# Nanobody variants against a staphylococcal YolD-like protein

The starting design is a 115-residue nanobody that sits against a helical face of a YolD-like family protein from Staphylococcus and reaches over to a neighbouring strand and loop.

Target: MIPEKYERLEQYIQGQNKIEKPLLSEDQIENINDTLASKMIDNTLAKIQYFANGYIKSVQGIIHKVDTLDSVLYIYTDDVLMPVKLTDIYNIE

Starting design: QLQLVESGGGLVQAGGSMRLSCAASRNIFTYVMGWHRQAPGKQRELVAKIYIIEPDYADSVKGRFTISRDNTKNTVYLQMNSLKVEDTAVYYCAARPPFAPGPYWGQGTQVTVSS

Numbering is sequential along each chain, not by an antibody scheme. In the binder's CDR1 loop, R26 forms salt bridges with target E30 and D34, while F29 rests on target M40 and I41. From CDR2, Y51 hydrogen-bonds to the backbone of target V66. In CDR3, P98 meets target N33 and L36, and F99 lies against target I32, N33, L86 and I89.

Every structure here, like every gain, loss or tie, is computed rather than measured.

1. Suppose you need a binder at least as good as the starting design. Does F29W clear that bar? No, it is predicted to fall short. Phenylalanine covers target M40 and I41, whereas the tryptophan variant cannot be placed reliably. The larger ring may fit this hydrophobic patch poorly.

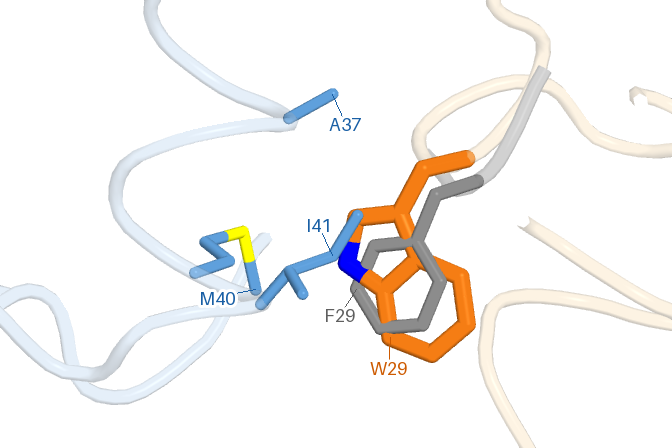
F29W beside target A37, M40 and I41, with the old side chain gray, the new one orange and target residues blue. Here and below, any dashes link polar atoms that lie close in one sampled model; the description keeps to bonds found in a majority of the models.

2. Would P98Q make the binder better? Probably not; it looks worse. Proline sits against target N33 and L36, and with glutamine the binding geometry becomes uncertain. A flexible, polar residue plausibly sacrifices both the ring's compact fit and its restraint on CDR3.

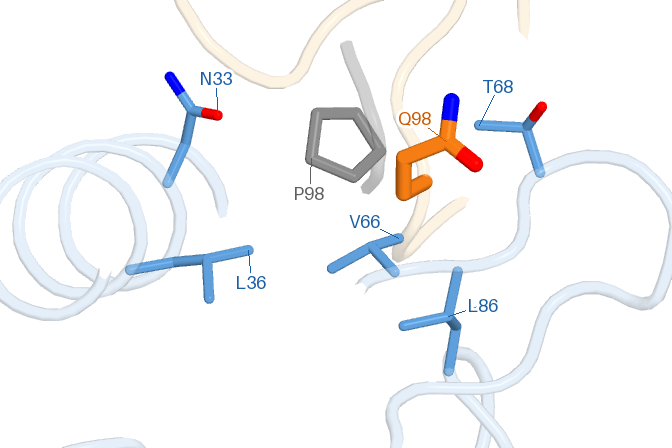
P98Q with target N33, L36, V66, T68 and L86.

3. Is F29R a help, a hindrance or neither for binding? A hindrance, by prediction. No dependable pose emerges, but a charged arginine seems a poor substitute for phenylalanine against the target's nonpolar M40 and I41.

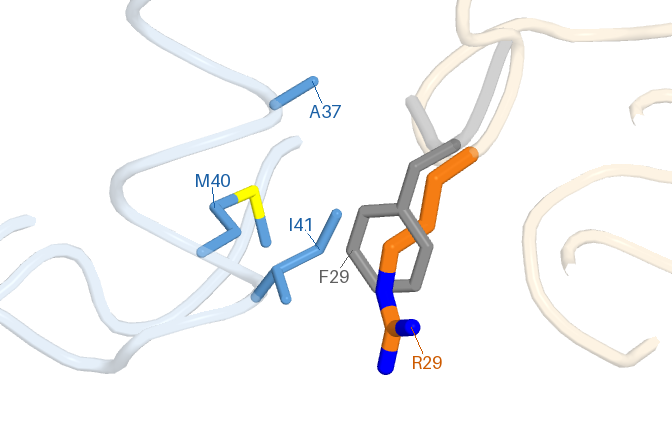
F29R with target A37, M40 and I41.

4. Does the F29I variant at least match the starting design? No, it is computed to be worse. Its placement is also unclear. Isoleucine is hydrophobic, so with tryptophan and arginine also behind, target M40 and I41 appear to favor phenylalanine's particular size and flat shape.

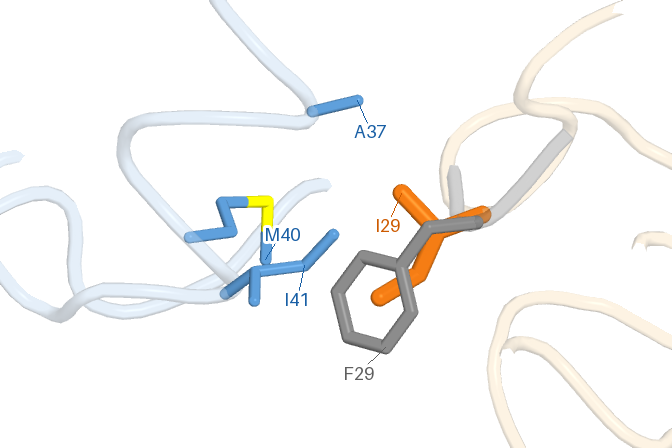
F29I near target A37, M40 and I41.

5. Would F99E improve the binder? Probably not; the prediction is worse. Phenylalanine lies against target I32, L86 and I89, and the variant has no trustworthy pose. Burying a negative charge among those hydrocarbon side chains would likely be costly.

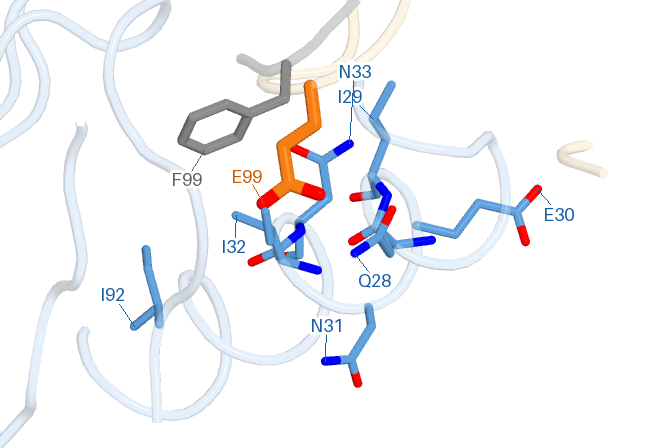
F99E laid onto the earlier design's pose, with target residues including I29, E30, I32 and N33.

6. What is your verdict on F99I: help, hindrance or neither? A predicted help. Isoleucine keeps the contacts with target I32, L86 and I89 and the backbone hydrogen bond to N33, and trades packing against N33 for I29. A branched aliphatic chain may suit this cluster better, even though binder T30 loses touch with target L36. This variant becomes the best design so far.

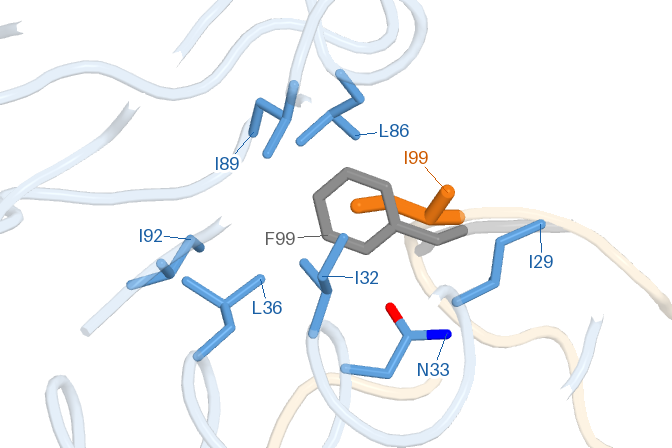
F99I among target I29, I32, N33, L86 and I89.

7. Does V32N hold its own against the best design so far? Yes, it roughly matches it in the predictions. Valine's nonpolar contact with target T68 becomes a hydrogen bond. Threonine offers both a methyl and a hydroxyl, which may make this an even trade. With no gain, V32 stays.

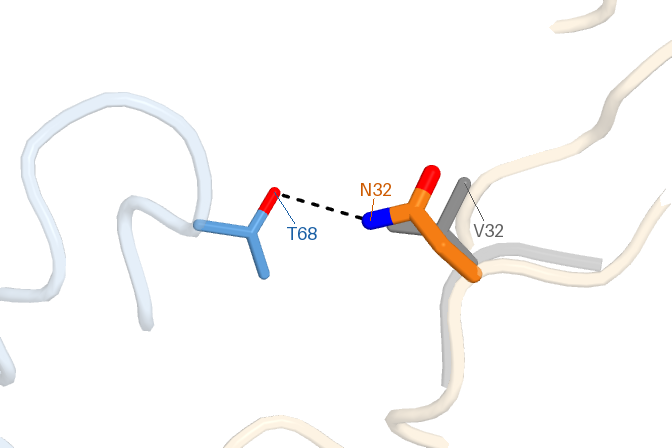
V32N beside target T68.

8. Would I52F make a better binder? Probably, yes, and by a large margin. Isoleucine has no lasting contact with the target, and phenylalanine only grazes V66, which hardly explains the gain. Elsewhere, binder T30 gains a backbone hydrogen bond to target T68, and binder V32 and Y51 reach target L69 and D67, respectively, while CDR3 gives up some helix contacts. The benefit may come from better seating on the strand and loop. I52F is carried forward with F99I.

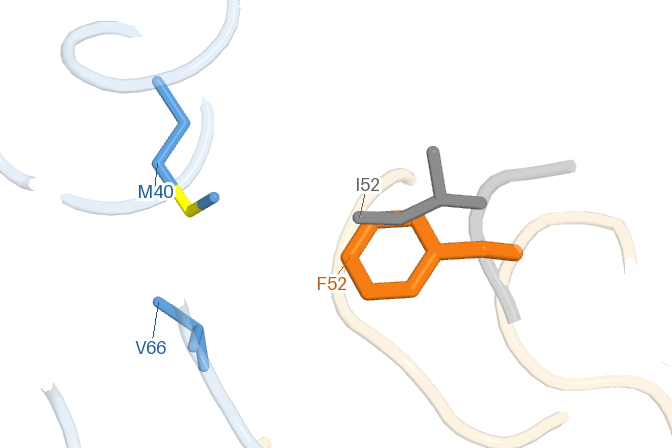
I52F with target M40 and V66.

9. Does P98Y help binding, hinder it or do neither? It is predicted to hinder it greatly. Proline now nestles against target L36, V66 and L86, where a tyrosine ring may not fit. The variant's pose is too uncertain to confirm that.

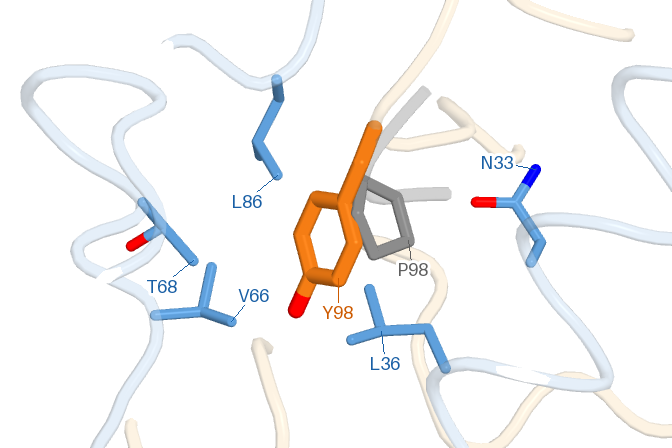
P98Y with target N33, L36, V66, T68 and L86.

10. If the best design so far sets the bar, does R26F clear it? No, it is modelled as far worse. Arginine pairs with the target's acidic E30 and D34, while phenylalanine finds no stable partner. Binder Q1 also loses its backbone hydrogen bond to target E30. The missing charge pairing is the likeliest cause.

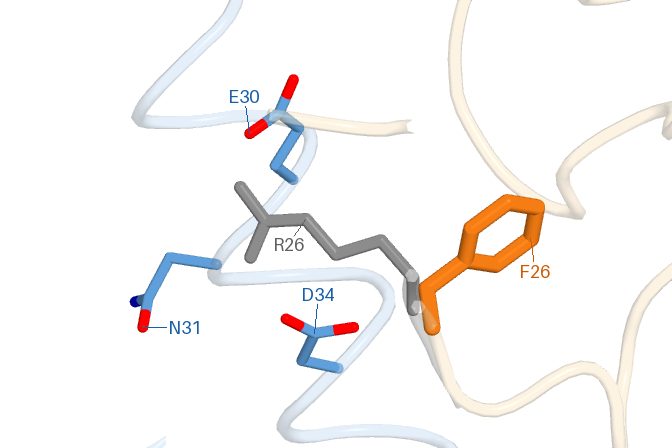
R26F near target E30, N31 and D34.

11. Would P97Y improve the binder? Probably not; it looks unchanged. Proline only brushes target N33 and T68, whereas tyrosine lies against I29, E30 and N33. The nanobody shifts, bringing its K49 onto target T68 and L69 but breaking the salt bridge from its R26 to target D34. Gains and losses seem to cancel, and P97 stays.

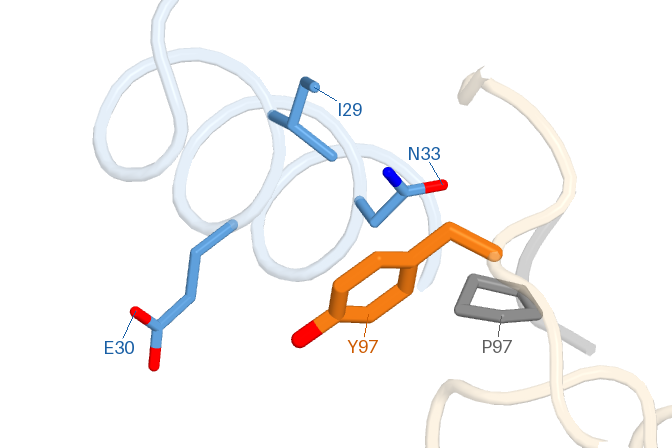
P97Y with target I29, E30 and N33.

12. How would you judge Y51L: help, hindrance or neither? A large hindrance, as computed. Tyrosine hydrogen-bonds to the backbone of target V66 and T68 and presses against D67 and T68. Leucine scarcely reaches T68, and the absence of both ring and hydroxyl probably accounts for the drop.

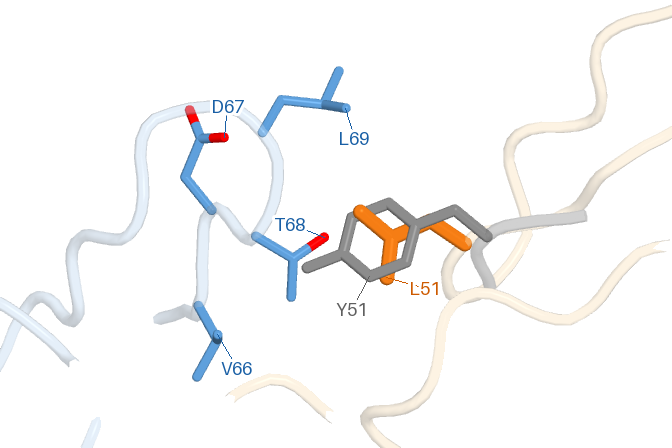
Y51L beside target V66, D67, T68 and L69.

13. Is the A100G variant at least as good as the best design so far? Yes, and it is predicted to surpass it. Both residues merely skim target I29, so direct contact does not explain the result. Binder P98 moves from target V66 and L86 to N33 and T68, and binder I99 leaves target I32. Glycine's backbone freedom may let CDR3 settle more comfortably. A100G joins the replacements carried forward.

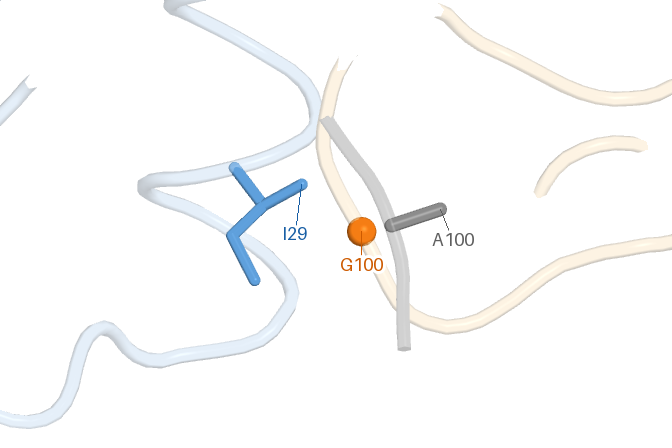
A100G beside target I29.

14. Would T30S make the binder better? Probably not; it looks far worse. The backbone hydrogen bond to target T68 disappears, and serine rests on target A37 instead. Binder Q1, N27 and V32 lose contacts with target E30, A37 and L69, respectively, though others form. Threonine's extra methyl may help hold CDR1 in shape.

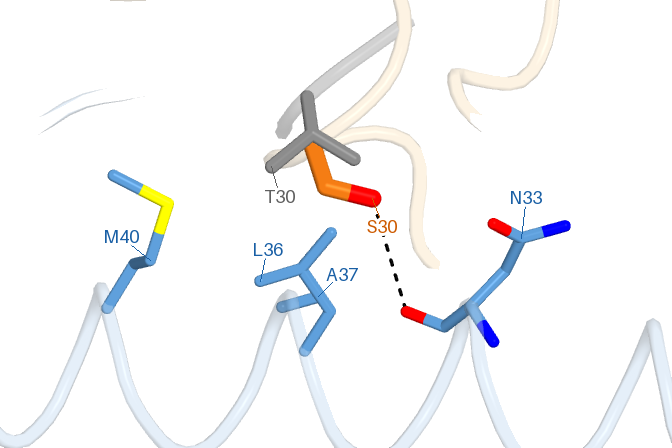
T30S with target N33, L36, A37 and M40.

15. Is R26G a help, a hindrance or neither? An expected hindrance. Glycine has no side chain to maintain the salt bridges with target E30 and D34. Since both a bulky and a tiny uncharged residue do worse here, arginine's charge and reach are probably what matter.

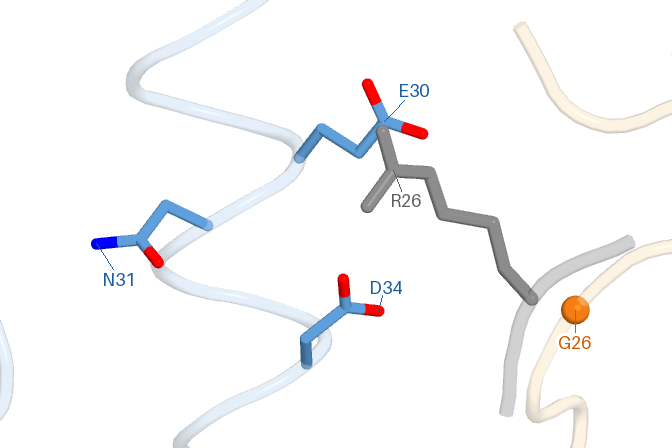
R26G near target E30, N31 and D34.

16. Does P98K measure up to the best design so far? No, it is predicted to fall far short. Proline contacts target N33, L36 and T68, while the lysine variant has no well-defined placement. As with glutamine and tyrosine, the trouble could be added bulk, lost rigidity or both.

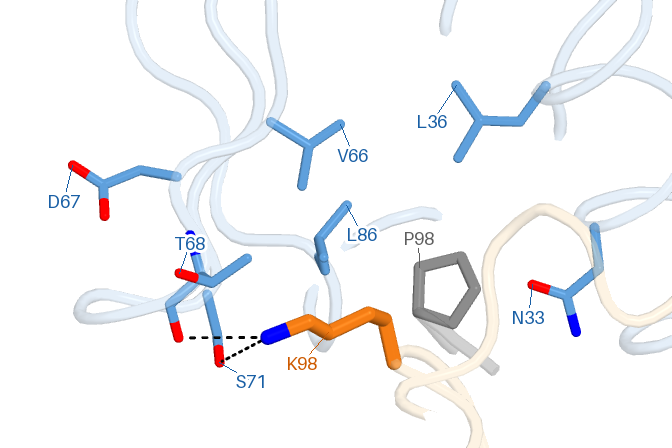
P98K with target residues including N33, L36, V66, D67 and T68.

17. With G100 in place, would P97Y make the binder better? Probably not; again it looks unchanged. Tyrosine replaces proline's faint contacts with fuller ones to target I29, E30 and N33, and the nanobody moves. Binder K49 gains a hydrogen bond to the backbone of target T68, but binder R26 loses its salt bridge to target D34. The exchange appears even, so P97 is kept.

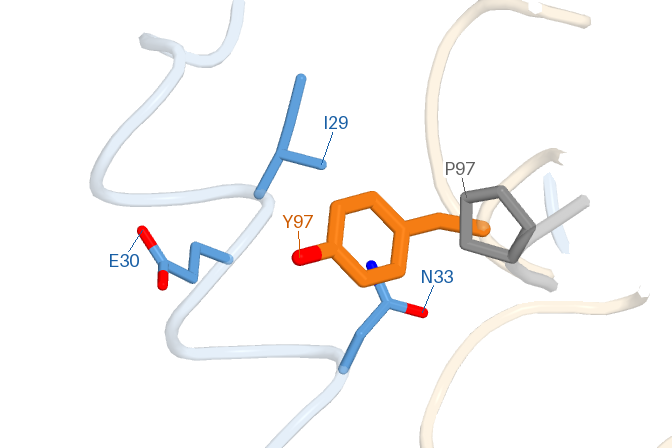
P97Y beside target I29, E30 and N33.

The best design overall is I52F+F99I+A100G, which is predicted to be far better than the start and has a confidently modelled interface.

Final design: QLQLVESGGGLVQAGGSMRLSCAASRNIFTYVMGWHRQAPGKQRELVAKIYFIEPDYADSVKGRFTISRDNTKNTVYLQMNSLKVEDTAVYYCAARPPIGPGPYWGQGTQVTVSS

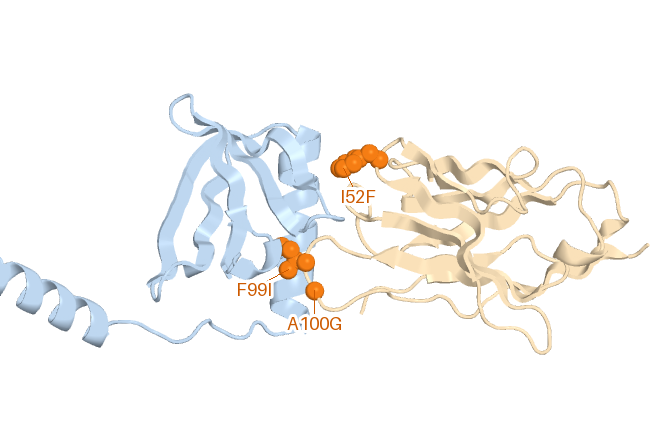
The final complex, with the target pale blue, the binder pale orange and the side chains changed by I52F+F99I+A100G as orange spheres.

What does this target want from a binder? Along its helix, the predictions favor a long, positive side chain at binder position 26 to meet target E30 and D34, and phenylalanine at 29 over target M40 and I41. In CDR3 they favor compact proline at 98, branched hydrophobic isoleucine at 99 against target I29, L86 and I89, and glycine at 100. At the target's strand and loop, from V66 to L69, they favor hydrogen bonds from binder Y51 and the backbone of T30, with phenylalanine at 52 apparently helping indirectly.

Binder position 32 tolerates asparagine and 97 tolerates tyrosine, though neither brings a predicted gain. The predictions argue against removing the charge at 26, introducing an acid at 99, or putting larger residues at 98. They also warn against replacements that merely look conservative, such as F29I, T30S and Y51L.